Researcher: The surface in question is a stretch of helices and neighbouring strands on a RelE/StbE family addiction module toxin from Parabacteroides. The target sequence is: MATEVVWTEPALDELNGIYTYYNEYKSEATAVKLFNAIVDASERLAIFPEMGGIEELLRDRQKCYRSMIESNYKIVYYIEKKNIYIASIWDCRQNPLRLLDRLK

The starting design, a 64-residue minibinder, is: QNEDHKSLSRRKLSSFLKILESLLKAAKKKAKKSKGSGKKGSFSPAFRVLKRMAKIVKSQLKAQ

This is the structural model for those sequences.
Amino acid sequence: MATEVVWTEPALDELNGIYTYYNEYKSEATAVKLFNAIVDASERLAIFPEMGGIEELLRDRQKCYRSMIESNYKIVYYIEKKNIYIASIWDCRQNPLRLLDRLK
Amino acid sequence: QNEDHKSLSRRKLSSFLKILESLLKAAKKKAKKSKGSGKKGSFSPAFRVLKRMAKIVKSQLKAQ
């Protein structure tokens, strides 16, 4: 089967929150551009699953988390059974130790 | 390997999709009224974002 990108519920909540935040507090144009950039980046992972580097803060987890930077956000994902699972769209401006608490 | 994990995710995805579809329906209705002319109402870039997000959610539900 072809590699598929699967969005976890927390990641979808985060994506929606990013869009609504920027649309409300910045501009529709900024929100649209950011939303599309994040989703476009996620779709490239289906083509190049290992393009994101291993996420060092999470290397002790059972899953092998990877990440790539898009704008001010980190797309955190893992590969399982030929699928890409988007685990979090993480704001890089936050304390990175909070990412540890979010992804067990 | 509990159904708890998957059924919560499925339930929340379904609710989210319903919200997205409601917003898309309202946006189509509004675009139709405000333009009143032309072949197709002007759909904003924000509407296309909602449509793209709804497509993602729908795909996740179908894959399960």

Modeller: All structures and effects on binding here are computed, not measured. Each trial is compared with the parent, the best design so far.

Researcher: The first trial changes the binder's Lys12 to His in helix 1 and Met53 to Tyr in helix 2. How is affinity affected?

Modeller: There is no discernible predicted effect. Neither design settles convincingly on the target, so there are no reliable contacts to compare. The start remains the parent.

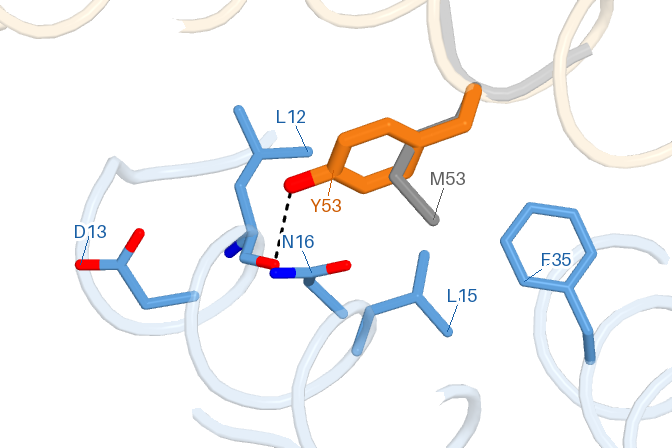
Met53 to Tyr with target Leu12, Leu15, Asn16 and Phe35, showing the old side chain in gray, the new in orange and target residues in blue. Dashes in these pictures mark polar contacts in a single prediction; the description keeps to bonds found in a majority of the models.

Researcher: Do Phe16 to Tyr in helix 1 and Ile56 to Gln in helix 2 give a gain of binding?

Modeller: No, the pair is predicted to lose binding. Both add polarity, but with the binder's placement still uncertain, contacts cannot explain the loss.

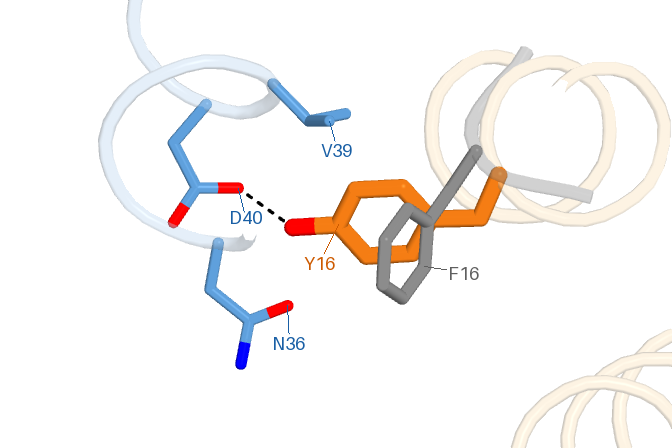
Phe16 to Tyr with target Asn36, Val39 and Asp40, the old binder overlaid on the new pose.

Researcher: I need something at least as good as the parent. Does Ser9 to Leu in helix 1, with Arg52 to Gln in helix 2, clear that bar?

Modeller: No, its predicted binding falls short. It adds a hydrophobic group and removes a positive charge, and no dependable binding mode emerges.

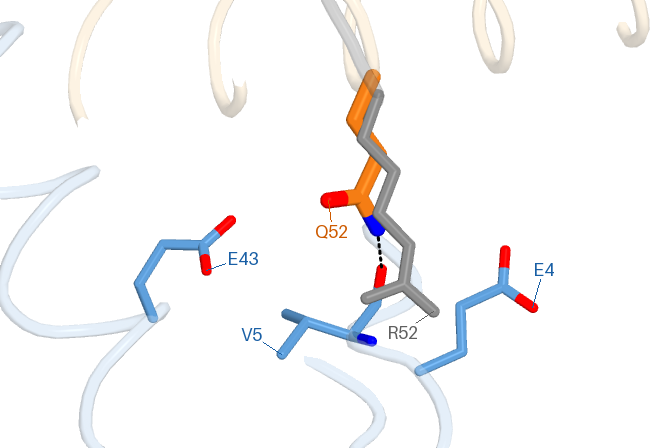
Arg52 to Gln with target Glu4, Val5 and Glu43, the old binder overlaid on the new pose.

Researcher: Does Ser9 to Lys, with Pro45 to Arg in helix 2, reduce affinity?

Modeller: Yes, predicted affinity decreases. Two extra positive charges leave the docking unresolved.

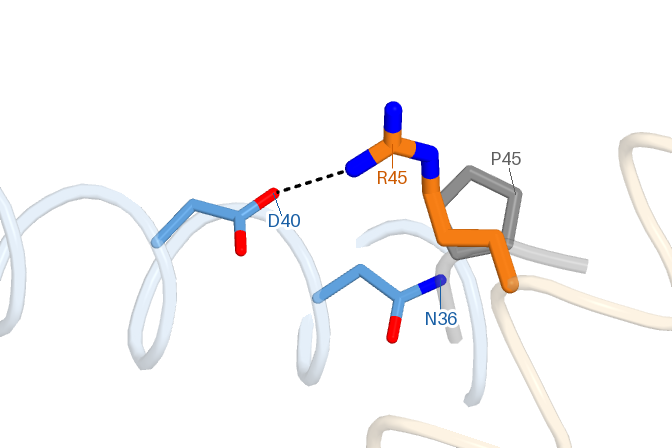
Pro45 to Arg with target Asn36 and Asp40, the old binder overlaid on the new pose.

Researcher: What is the impact of Pro45 to Lys with Arg52 to Lys?

Modeller: Modelled binding strength decreases, again without trustworthy contacts to say why. None of these pairs is kept.

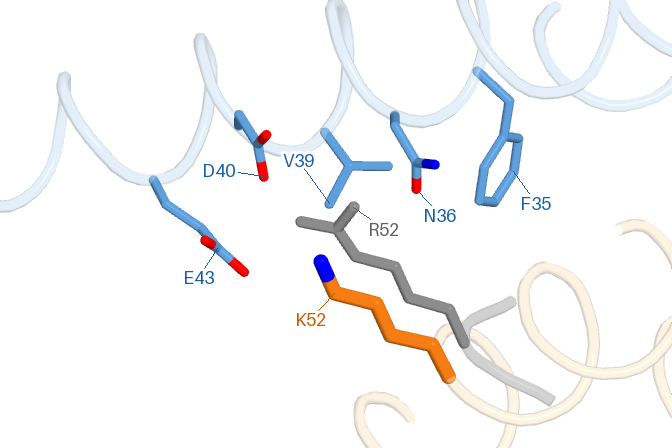
Arg52 to Lys with target Phe35, Asn36, Val39, Asp40 and Glu43.

Researcher: Is complex formation favoured or disfavoured by Leu13 to Met in helix 1?

Modeller: Favoured, in the prediction, and the binder now takes a well-defined position. Met13 rests against the target's Glu9 and Leu12. Its flexible, unbranched side chain may fit there better than leucine. This becomes the parent.

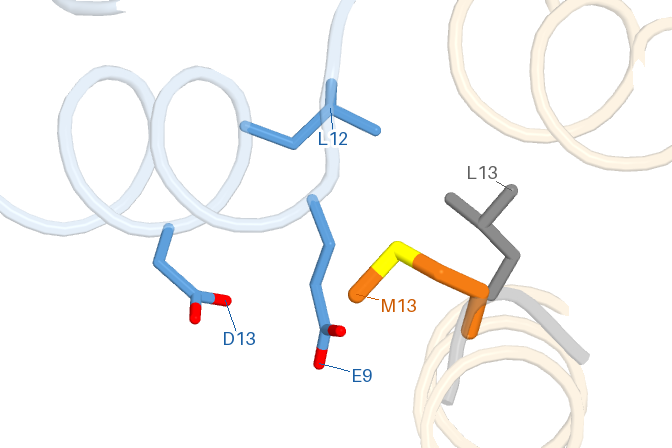
Leu13 to Met with target Glu9, Leu12 and Asp13.

Researcher: How does Arg52 to Trp affect affinity?

Modeller: Predicted affinity drops sharply. The parent's Arg52 lies against the target's Phe35 and Val39, hydrogen-bonds to Asn36 and forms salt bridges with Asp40 and Glu43. With tryptophan, the defined pose disappears, plausibly because an uncharged ring cannot pair with those acids.

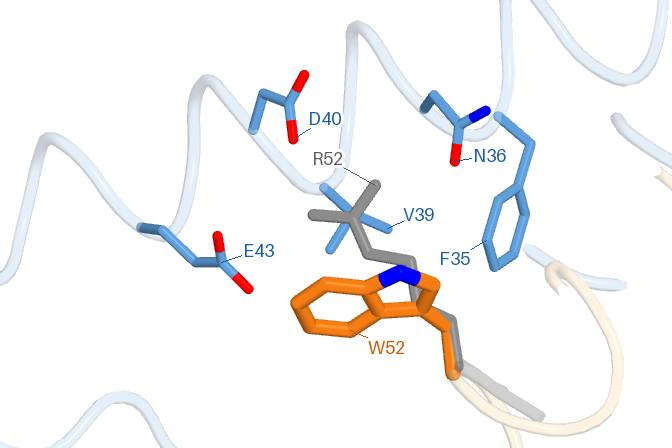
Arg52 to Trp, overlaid on the parent's pose, with target Phe35, Asn36, Val39, Asp40 and Glu43.

Researcher: Is Ile56 to Phe with Val57 to Met, both in helix 2, a gain-of-binding variant?

Modeller: No, it is expected to lose binding. The parent's Ile56 fits against the target's Trp7, Leu12 and Val39, and Val57 also touches that leucine. The variant has no reliable placement. Larger side chains may crowd this hydrophobic patch, though either could be responsible.

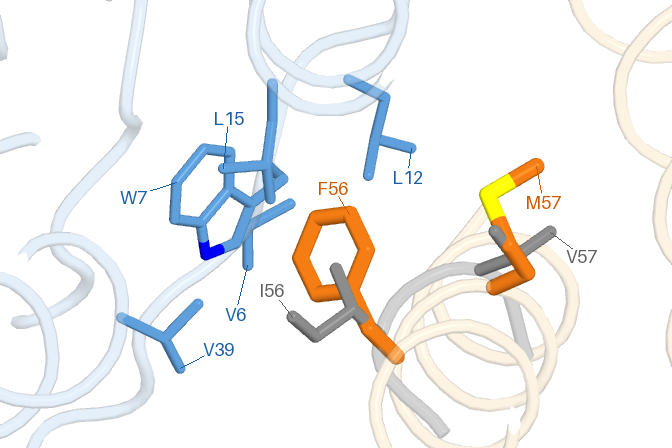
Ile56 to Phe and Val57 to Met, overlaid on the parent's pose, with target Trp7, Leu12 and Val39.

Researcher: Does Arg52 to Ile with Val57 to Met at least match the parent?

Modeller: No, predicted binding falls far short, and the pose becomes uncertain. Isoleucine cannot make arginine's hydrogen bond or salt bridges, a likely cause, but the methionine's share is unknown.

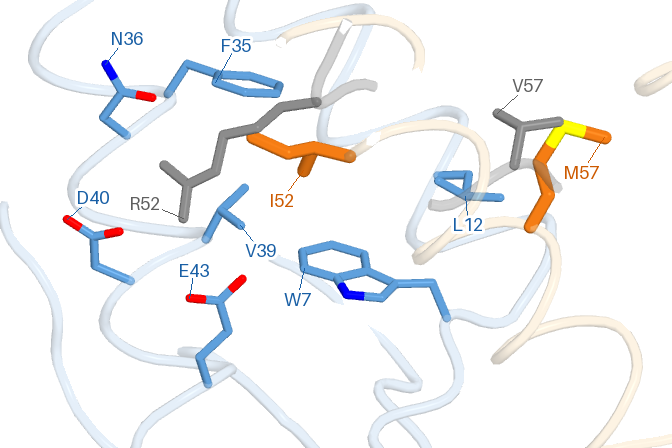
Arg52 to Ile and Val57 to Met, overlaid on the parent's pose, with target Leu12, Phe35, Asp40 and Glu43.

Researcher: Does Phe16 to Tyr with Met53 to Glu lower affinity?

Modeller: Yes, predicted affinity falls steeply. In the parent, Phe16 touches the target's Asn16, while Met53 nestles against Leu15, Asn16 and Phe35. The variant no longer docks convincingly. Burying a charge beside those hydrophobic residues is probably costly, although the tyrosine may contribute.

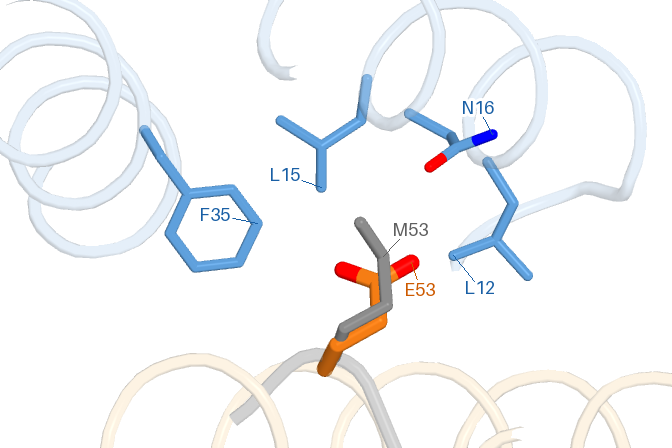
Met53 to Glu, overlaid on the parent's pose, with target Leu12, Leu15, Asn16 and Phe35.

Researcher: What does Arg52 to Leu alone do to binding strength?

Modeller: Modelled binding weakens greatly, and the clear pose is lost. Leucine suits a helix and could cover the target's Phe35 and Val39, so the missing polar bonds are the likely problem, as with tryptophan and isoleucine. The Met13 design stays the parent.

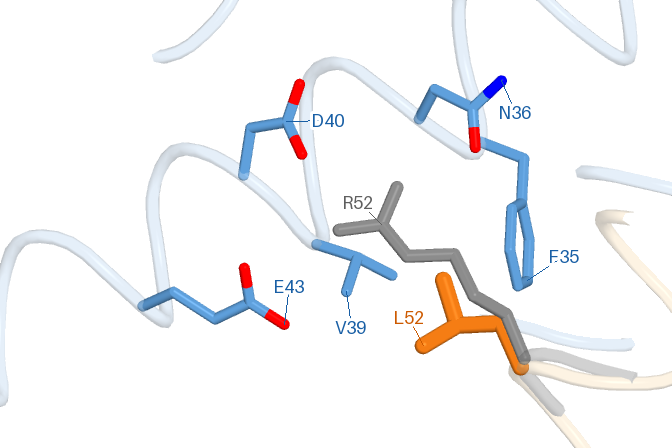
Arg52 to Leu, overlaid on the parent's pose, with target Phe35, Asn36, Val39, Asp40 and Glu43.

Researcher: Do Lys12 to Arg and, in helix 2, Ala63 to His favour or disfavour the complex?

Modeller: They are predicted to favour it strongly. Arg12 keeps lysine's salt bridges to the target's Glu9 and Asp13. Ala63 only grazes the target's Val6, whereas histidine sits against it and hydrogen-bonds to Glu4. That firmer hold on the strand may help, but the credit cannot be divided. Both mutations carry forward.

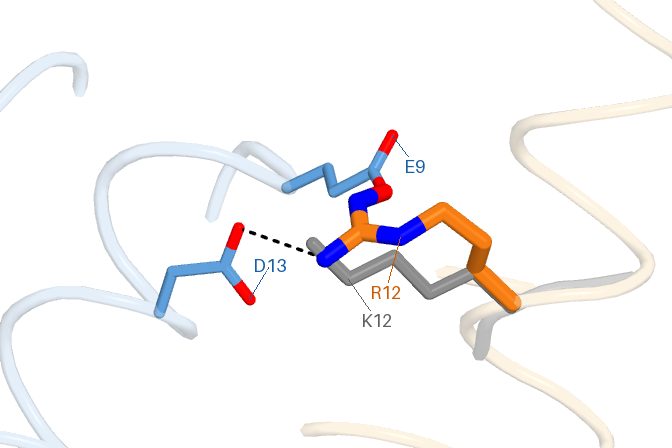
Lys12 to Arg with target Glu9 and Asp13.

Researcher: What effect does Lys62 to Arg, in helix 2, have on affinity?

Modeller: Nothing discernible is predicted. Both form a salt bridge with the target's Glu4, so either positive group seems to serve. Lys62 stays.

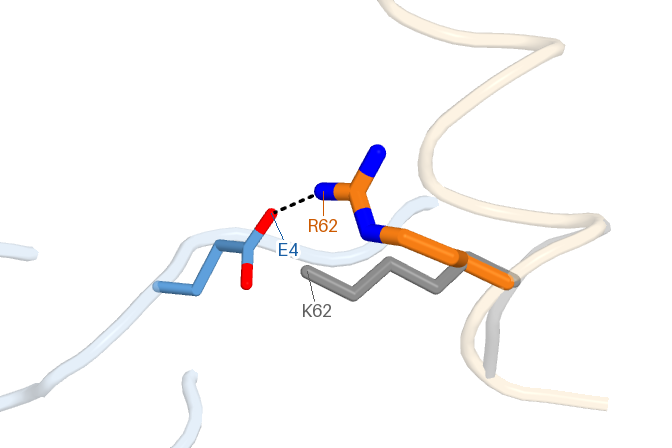
Lys62 to Arg with target Glu4.

Researcher: Should His63 to Leu count as a gain of binding?

Modeller: No, it is computed to lose binding. Leucine still touches the target's Val6 but cannot hydrogen-bond to Glu4, suggesting that histidine's polar ring matters. His63 stays.

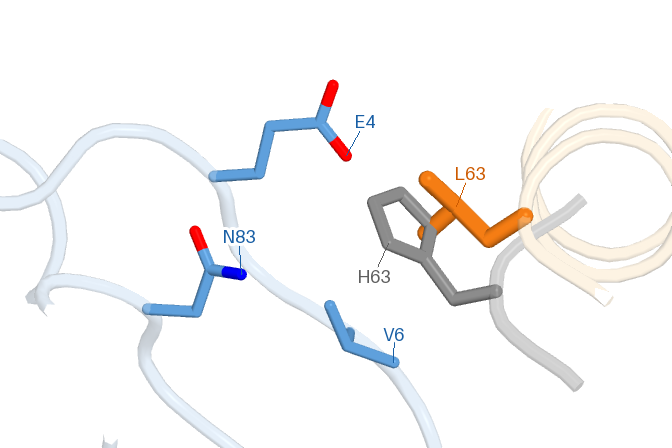
His63 to Leu with target Glu4, Val6 and Asn83.

Researcher: Does Ser42 to Arg in the loop, with Ile56 to Leu, meet the parent's standard?

Modeller: Yes, and predicted binding surpasses it. Neither loop residue holds a lasting contact with the target. Leu56 meets the same target residues as isoleucine, Trp7, Leu12 and Val39, and the binder's Gln60 gains a contact with the target's Thr8. Leucine's different branching may seat the helix better, though Arg42 could help indirectly. This is the new parent.

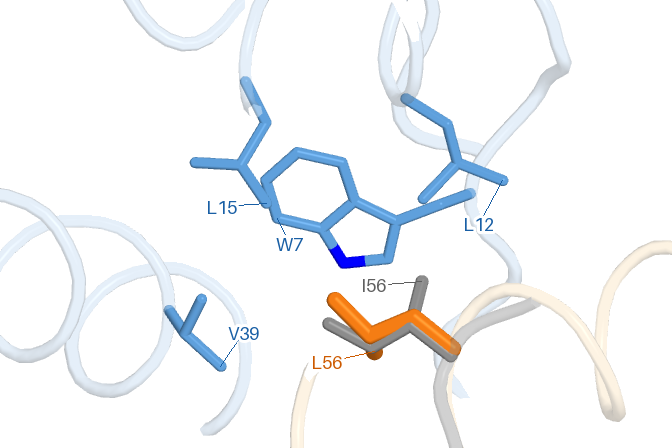
Ile56 to Leu with target Trp7, Leu12, Leu15 and Val39.

Researcher: Does Lys58 to Arg, in helix 2, reduce affinity?

Modeller: No, predicted affinity seems steady. The charge is preserved and neither side chain consistently reaches the target. The parent stands.

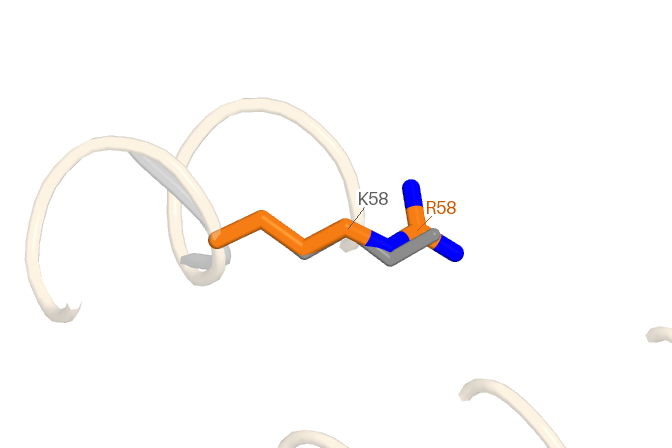
Lys58 to Arg, with no target residue near enough to draw.

Researcher: What is the impact of Met13 to Leu with Phe43 to Leu in the loop?

Modeller: Predicted binding strength decreases greatly, which the contacts do not explain. Position 13 touches the target's Glu9 either way, and position 43 has no stable target contact. The loss fits the earlier preference for methionine, but Phe43 might also support the binder's fold.

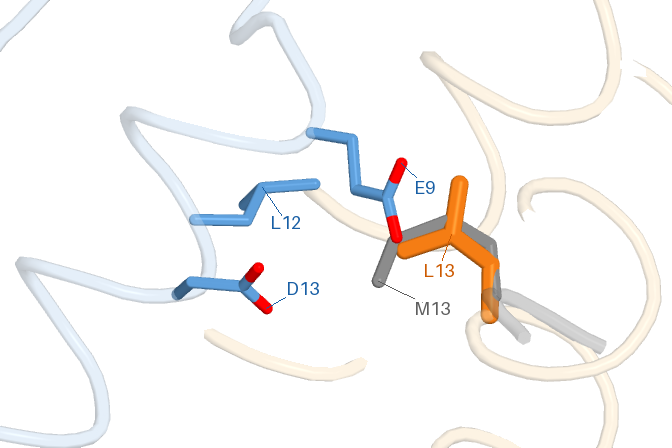
Met13 to Leu with target Glu9, Leu12 and Asp13.

Researcher: Which design is best overall?

Modeller: The one carrying Lys12 to Arg, Leu13 to Met, Ser42 to Arg, Ile56 to Leu and Ala63 to His. It is predicted to bind far better than the start, with a confidently modelled interface. Its sequence is: QNEDHKSLSRRRMSSFLKILESLLKAAKKKAKKSKGSGKKGRFSPAFRVLKRMAKLVKSQLKHQ

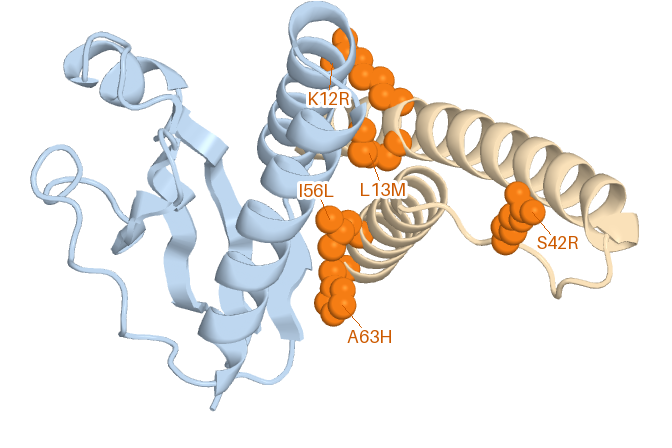
The final complex, with the target pale blue, the binder pale orange and side chains that differ from the start as orange spheres.

Researcher: What does this target want from a binder?

Modeller: The predictions favour a helix laying moderately sized hydrophobic side chains, here Val49, Met53, Leu56 and Val57, across the target's Trp7, Leu12, Leu15, Tyr19, Val32, Phe35 and Val39. Pro45, Ala46 and Gln60 extend that footprint, although their individual worth is unknown.

They also favour two polar anchors: Arg52 for the target's Asn36, Asp40 and Glu43, and His63 for its Glu4 and Val6. On helix 1, methionine is preferred at 13, beside the target's Glu9. Ser9 hydrogen-bonds to that glutamate, and Phe16 covers the target's Asn16.

Avoid hydrophobic replacements at 52 and leucine at 63. On the weaker evidence of paired mutations, also avoid extra bulk at 56 and 57 and a negative charge at 53. Swapping lysine for arginine at 58 or 62 brings no predicted benefit.